The binder covered a patch of Gp37, a protein from Enterobacterales, where several strands run beside a short helix and its neighboring loops. Aromatic and other nonpolar side chains shared this surface with polar and charged ones. The binder itself was a 68-residue minibinder with two helices.

Target sequence: MAMSITIDILDGILNRLKEVHGRELAIEYFPEQPANYRLNHPVGAVLISYSRSSFATNEAIDSTWMNREMTIPLTLMFRQLHGKAGVIAYLDKLRLTLTGWIPPHCDVSLKPVSESFLAQNAGVWQYALDFTTKTNQIQADMGISPHLAYEDIP

Starting binder: DEKALLRARIALRRAIFIYQYTMAVLTDELKKAGGKKAKEIKKEMKRQLEKFKAKMKEIRQMFKEALQ

Predicted complex (target, then binder):
């Protein structure tokens, strides 16, 4: 039994990135305490976060299920801007690795929605690369309960 | 609108992360430095604070626009 669908999705993305890029980059979740985070990797790191879902309810006569759009921001921390080990090259590589790949419990592949420069501070280049995905039936814990189909739930 | 609000929230979280990370690293370097180098690091810390203040002003504007 899955503990959490959201955690499974995020772990899937983490593991996919580790499979493809883990020998070259640090692949981590976004730190809970930024002041304690240090970039120790000689090339760079990808920090994965979950920002938000939006939900749209679809109902049939005897059931409820949810359409969920999730936003997955990646924060890139790199020591170089240019070259094969630079963040520009890895923005392209990371985008190719995740675009078109379907995470666990998702109905559609990840789609890139934006990338941007954030900062260059303390010898580190910082970039944003954001993705979305959707689930139509992955919300079994939320959309299967008969209670949710017929009653108000705070 | 909801997408604009989402962008503002993401920008806020990142701005705080960037600032806290940068200041923590500069604080570590300051502990090891003396004389001229310590002065340079303190100057950079002041510059980073001003950059953060400017970024927060920009983000407050993003929230205002998202809530229209």
């Amino acid at each position: 039994m899955a503990m959490s669908i959201t955690i499974d999705i995020l772990d899937g993305i983490l593991n996919r990135l580790k499979e493809v890029h883990g020998r070259e980059l640090a692949i981590e979740y976004f730190p809970e305490q930024p002041a304690n985070y240090r970039l120790n990797h000689p090339v760079g790191a990808v920090l994965i976060s979950y920002s938000r879902s939006s939900f749209a309810t679809n109902e049939a006569i005897d059931s409820t299920w949810m359409n969920r759009e999730m936003t997955i921001p990646l924060t890139l921390m790199f020591r170089q801007l240019h070259g094969k080990a630079g963040v520009i090259a890895y923005l392209d590589k990371l985008r190719l690795t995740l675009t078109g790949w379907i995470p666990p419990h998702c109905d559609v592949s990840l789609k890139p929605v934006s990338e941007s420069f954030l900062a260059q501070n303390a010898g580190v280049w910082q970039y944003a690369l954001d993705f979305t995905t959707k689930t139509n039936q992955i919300q079994a814990d939320m959309g299967i309960s008969p209670h949710l189909a017929y009653e108000d739930i705070p | 609108d909801e997408k604009a609000l989402l962008r503002a929230r993401i920008a806020l979280r990142r701005a705080i992360f960037i600032y806290q990370y940068t200041m923590a690293v500069l604080t570590d370097e300051l502990k090891k430095a003396g004389g001229k180098k310590a002065k340079e690091i303190k100057k950079e810390m002041k510059r980073q604070l001003e950059k953060f203040k400017a970024k927060m002003k920009e983000i407050r504007q993003m929230f205002k626009e998202a809530l229209q």

The binder's first helix lay along the patch, from target R52 at one end, past F30 and M77, to R38 at the other. Its second helix reached target N121. Every structure and outcome described here was computed, and none was measured.

## Step 1: T22F

Binder T22, in the first helix, rested against target N121. The T22F variant was predicted to bind far less strongly than the starting design. No reliable pose emerged, so the cause was uncertain, but a phenyl ring may have been too bulky for the space.

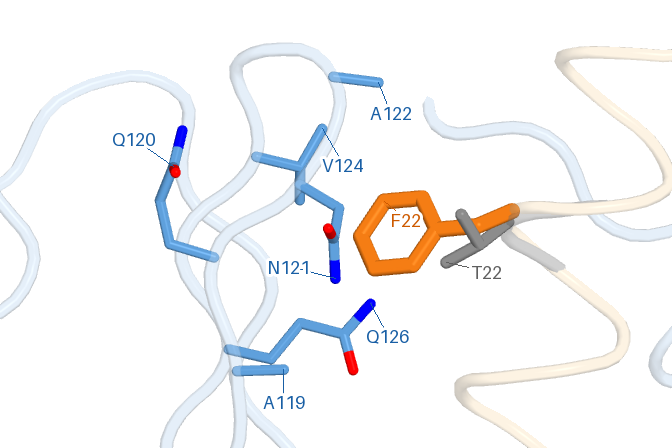
T22F near target N121 and A122, with the old side chain in gray, the new one in orange and target residues in blue. Only one of the repeated predictions is pictured each time, with dashes for its possible hydrogen bonds; the description keeps to bonds found in a majority of the models.

## Step 2: I18N

Binder I18 lay against target L118, A119 and Q126. The I18N substitution was predicted to be roughly neutral for affinity and was not kept. Asparagine hydrogen-bonded to target N121 and Q126, which may have offset the lost nonpolar packing.

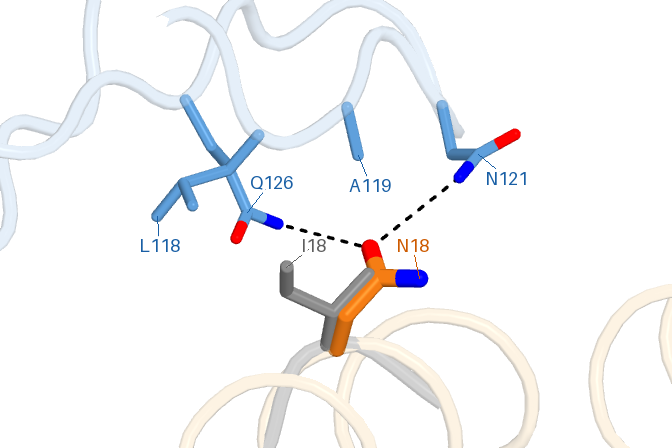
I18N beside target L118, A119, N121 and Q126.

## Step 3: R14Q

Binder R14 formed a salt bridge with target D130, hydrogen-bonded to T75 and the backbone of L74, and leaned on L118 and A128. Carrying R14Q, the binder was greatly impaired in predicted binding and could not be placed with confidence. Glutamine, shorter and uncharged, presumably could not sustain that network.

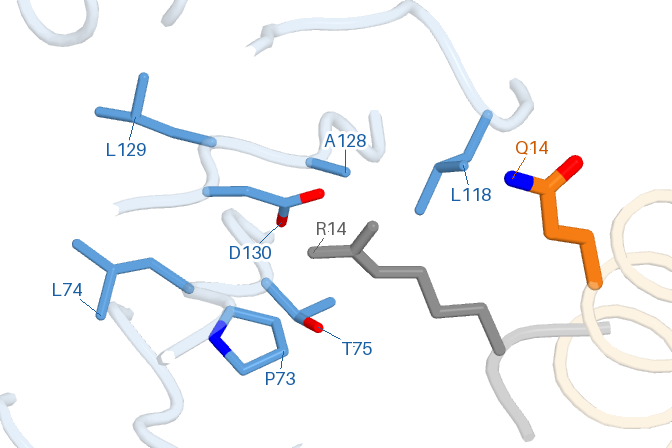
R14Q with target L74, T75, L118, A128 and D130.

## Step 4: Q20W

Binder Q20 touched P34 in the target's short helix. Against the starting design, Q20W was computed to be negative for binding. The model gave no dependable pose, leaving only the suspicion that the large indole fitted poorly there.

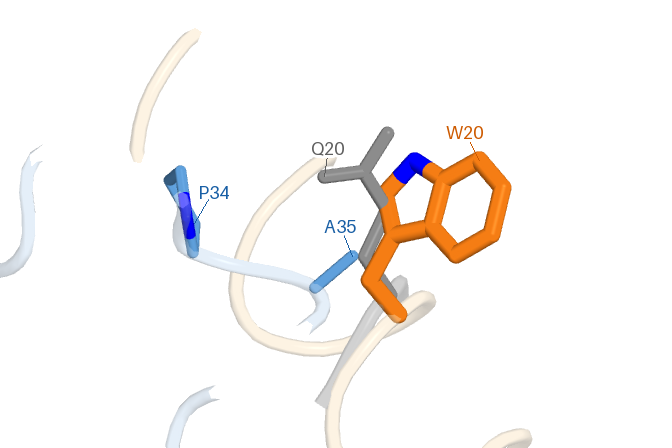
Q20W next to target P34 and A35.

## Step 5: L6D

Binder L6, early in the first helix, sat against target R52 and T71. L6D was predicted to stabilize the complex, and this became the best design so far. Aspartate stayed against R52 and added a hydrogen bond to T71. Its negative charge probably suited the nearby arginine, although no salt bridge appeared.

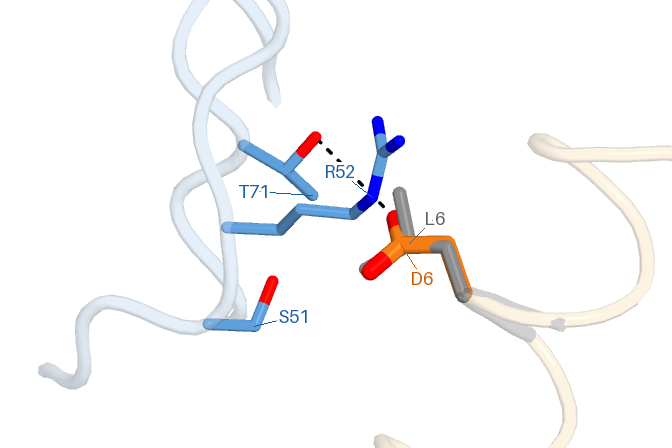
L6D alongside target S51, R52 and T71.

## Step 6: Q48R

Binder Q48, in the second helix, hydrogen-bonded to target N121. The Q48R variant was expected to be a much weaker binder than the best design so far. With no trustworthy pose to inspect, one guess was that the long, charged arginine could not be accommodated beside the target's N121.

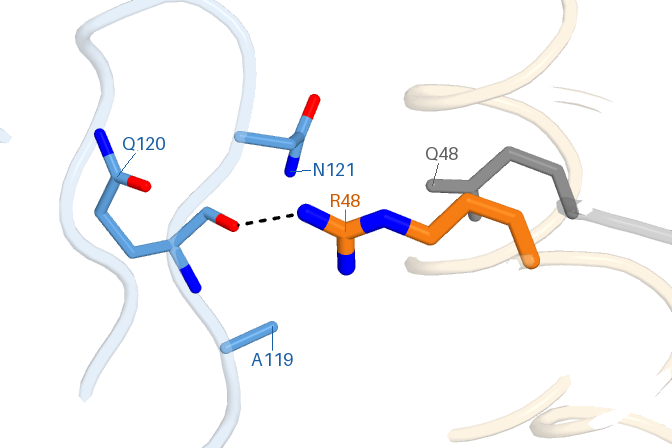
Q48R near target A119, Q120 and N121.

## Step 7: R9D

Binder R9 held its positive charge close to that of target R52. The R9D variant was predicted to bind about as strongly as the best design so far, and was set aside. Aspartate found no lasting partner, while binder D6 lost its bond to T71 and binder R13 lost its target contacts. Those losses may have cancelled any relief from repulsion.

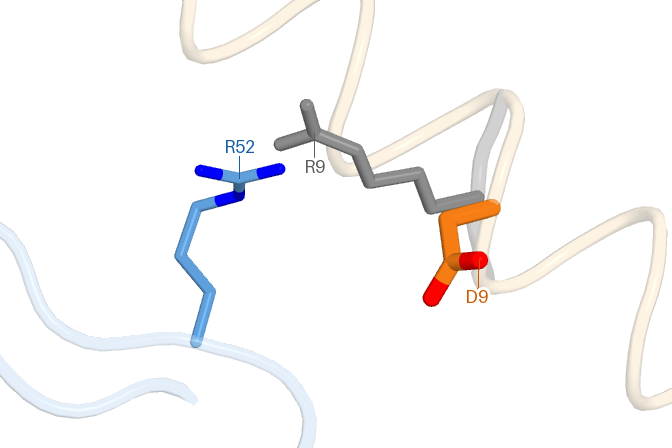
R9D opposite target R52.

## Step 8: V25Y

Binder V25 touched A122 in a target loop. The V25Y substitution reduced predicted affinity. Tyrosine still met A122, but the hydrogen bonds from binder D6 and R13 disappeared, as did binder Q20's contact with P34. The larger ring may have nudged the helix out of place.

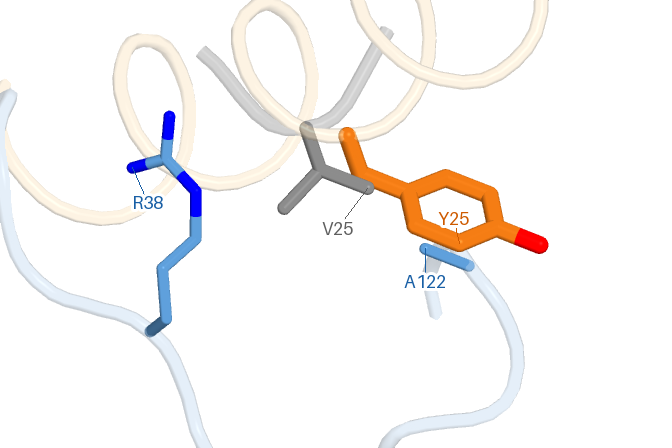
V25Y near target R38 and A122.

## Step 9: D6K

Binder D6 lay against target R52 and hydrogen-bonded to T71. With D6K, modelled binding was severely impaired relative to the best design so far, and no convincing pose was found. Lysine would put a positive charge next to R52, so repulsion was a likely cause, consistent with aspartate's earlier gain.

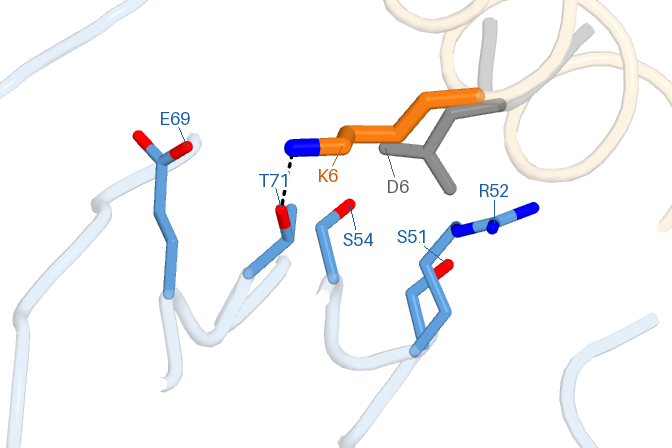
D6K with target R52, E69 and T71.

## Step 10: R13L

Binder R13 leaned on target F30 and hydrogen-bonded to the backbone of Y50. The computed effect of R13L on binding was essentially flat, and the change was dropped. Leucine kept the F30 contact without the backbone bond, and D6's bond to T71 also lapsed. Nonpolar contact with the ring seemed sufficient here.

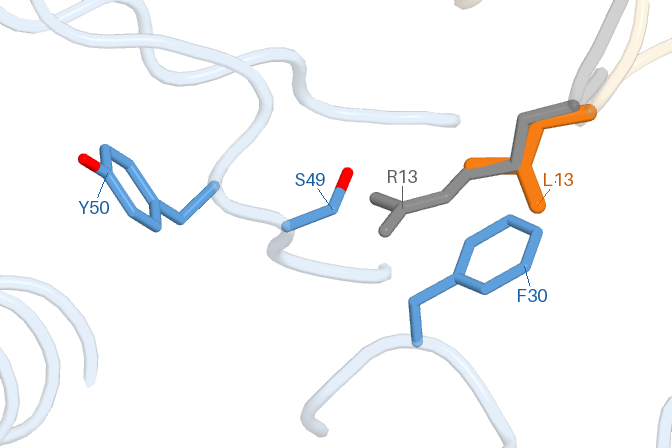
R13L beside target F30, S49 and Y50.

## Step 11: R14Q

This step repeated R14Q, now in the design carrying D6, where binder R14 still engaged target L74, T75, L118, A128 and D130. The change was predicted to destabilize the complex greatly, again leaving no reliable pose. The gain at position 6 apparently could not make up for losing the arginine's network.

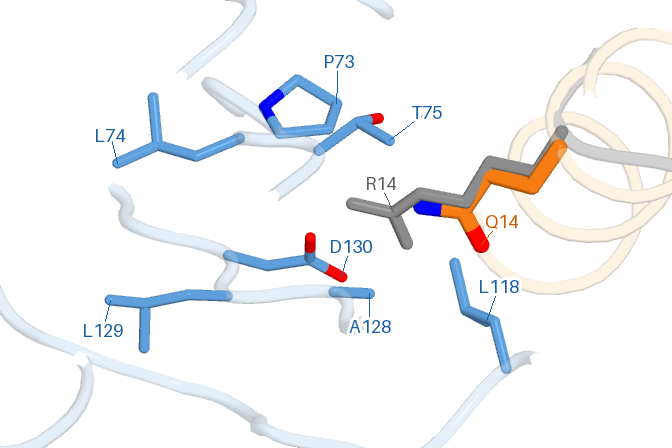
R14Q among target L74, T75, L118, A128 and D130.

## Step 12: R47Q

Binder R47, in the second helix, only grazed target N121. The R47Q variant was predicted to bind much like the best design so far and was not retained. Glutamine made no persistent target contact, and D6's bond to T71 was absent. Position 47 probably contributed little.

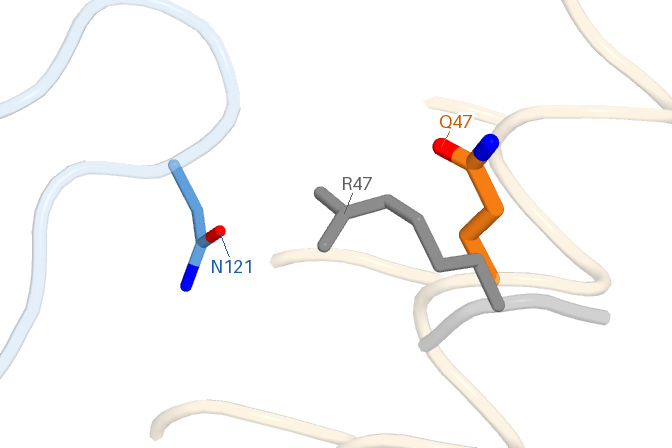
R47Q near target N121.

## Step 13: Q20W and K51S

Binder Q20 rested on target P34, while binder K51 only brushed N121 in the best design so far. The variant with both Q20W and K51S was predicted to bind less strongly. Tryptophan settled on target A35, which binder A24 no longer touched, and serine had no steady partner. Binder R13 lost its backbone bond, though binder Y21 gained contact with V124. Since Q20W alone had hurt the starting design, it was the likelier culprit, but K51S was never tested separately.

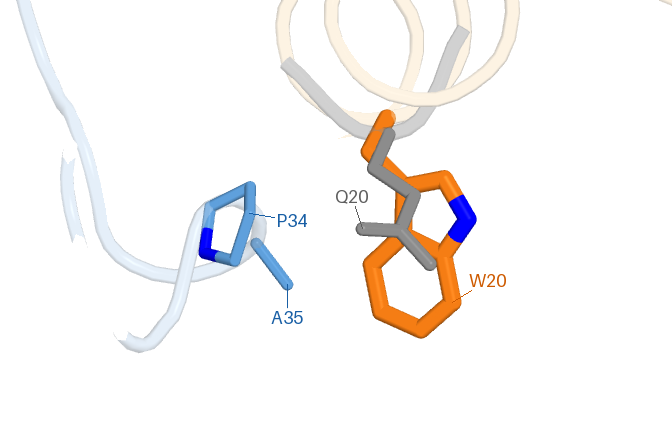
Q20W with target P34 and A35.

## Step 14: Y21D

Binder Y21 nestled against target Y37, R38 and M77. The Y21D substitution sharply reduced predicted affinity, and the binder's placement became uncertain. A small, charged side chain probably could not replace a ring against Y37 and M77, even with R38 nearby.

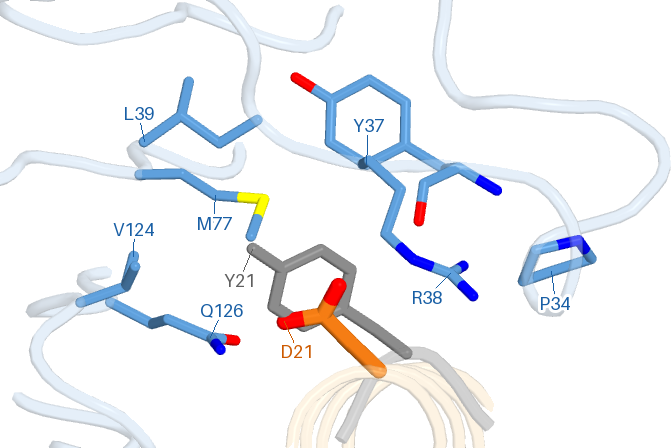
Y21D facing target Y37, R38 and M77.

## Step 15: V25I

Binder V25 was in contact with target A122. Carrying V25I, the binder was about unchanged in predicted binding, so valine stayed. Isoleucine reached target R38 as well as A122, while D6's bond to T71 dropped out. A little extra bulk seemed acceptable where tyrosine had been too much.

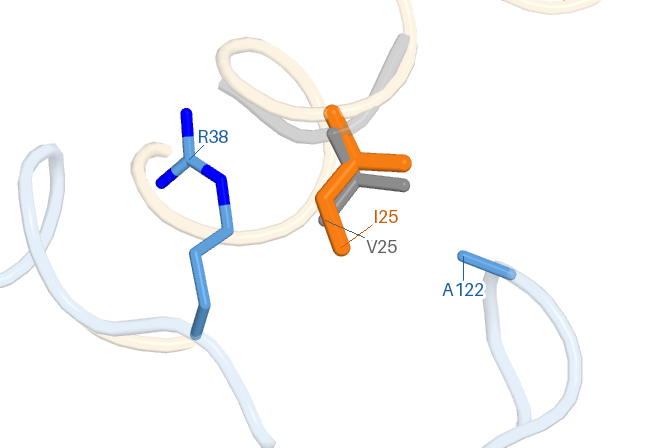
V25I between target R38 and A122.

## Step 16: Y21W

Binder Y21 still sat against target Y37, R38 and M77. The computed effect of Y21W on binding was strongly positive, making this the best design so far. Tryptophan gave up R38 but kept Y37 and M77, extended to N121, A122 and V124, and hydrogen-bonded to the backbone of Y37. The broader ring probably filled this hollow better, with its NH supplying a polar anchor. The gain came despite the loss of D6's bond to T71.

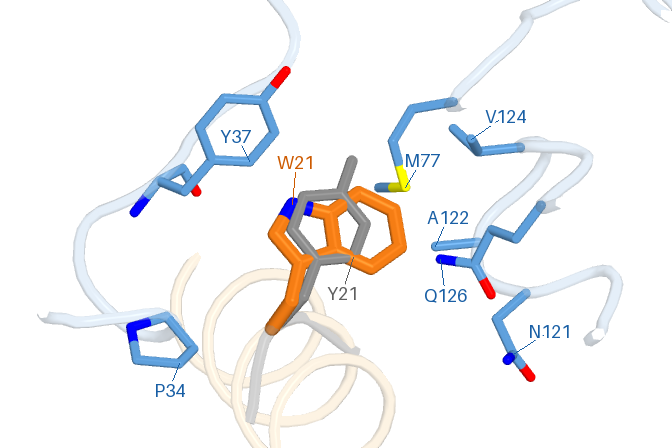
Y21W with target Y37, M77, N121, A122 and V124.

## Step 17: D6Y and A24L

Binder D6 now touched only target R52, and binder A24 rested on A35. Together, D6Y and A24L were predicted to destabilize the complex greatly. Tyrosine lay against R52 and T71, and leucine met R38 instead of A35. Binder Q20 and W21 picked up contacts with A35 and L39 respectively, but binder R13 and W21 lost their backbone bonds. The added bulk may have shifted the helix, though neither change could be blamed individually.

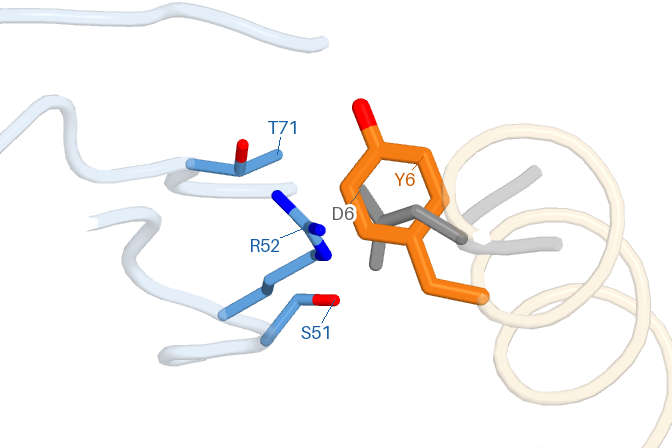
D6Y beside target S51, R52 and T71.

## Step 18: R13M and Q48T

Binder R13 touched target F30 and bonded to the Y50 backbone, while binder Q48 hydrogen-bonded to N121. The variant with R13M and Q48T was predicted to be a stronger binder than the best design so far, and replaced it. Methionine lay against F30 and S49, threonine scarcely reached N121, and binder E44 gained a hydrogen bond to the backbone of target A122. Flexible nonpolar packing or a resettled second helix could have helped, but neither change was tested alone.

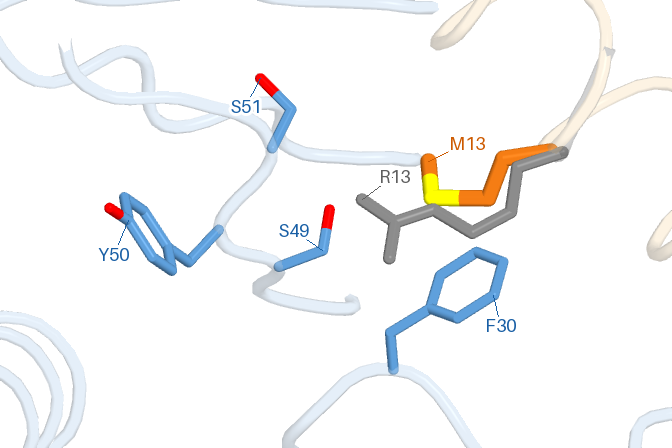
R13M near target F30, S49 and Y50.

## What the target wanted

The best design overall carried L6D, R13M, Y21W and Q48T. It had a confidently modelled interface and far better predicted binding than the start.

Final binder: DEKALDRARIALMRAIFIYQWTMAVLTDELKKAGGKKAKEIKKEMKRTLEKFKAKMKEIRQMFKEALQ

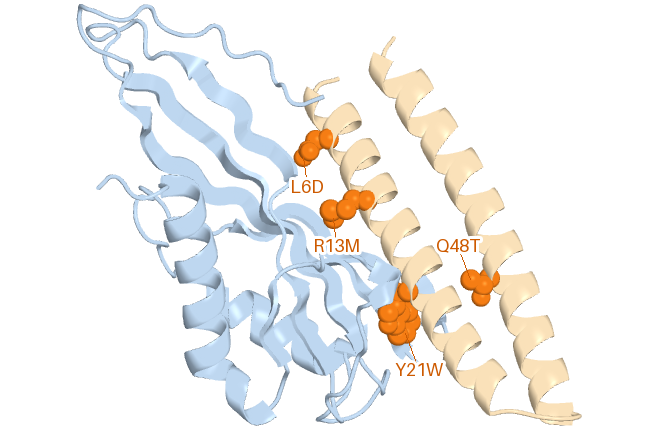
The whole final complex, with the target in pale blue, the binder in pale orange and side chains that differ from the start as orange spheres.

The predictions favored an interface built around binder positions 14 and 21. Position 14 called for arginine, bridging to target D130 and bonding to T75 and the L74 backbone. Position 21 called for a large aromatic side chain, with tryptophan best among those tried. Binder F17, against target F30, Y37 and M77, and binder I10, against S51 and P73, also supplied packing, though neither was varied.

Near target R52, aspartate was favored at binder position 6, probably more for its charge than for its intermittent bond to T71. Position 13 accepted nonpolar side chains against F30, and position 18 tolerated either isoleucine or asparagine. Small or medium side chains suited positions 22 and 25, and threonine at 48 worked in company with M13.

The predictions argued against glutamine at binder position 14, aspartate at 21, lysine at 6 and arginine at 48. They also disfavored large rings at 20, 22 and 25, so aromatic bulk paid off at position 21 but not at its neighbors.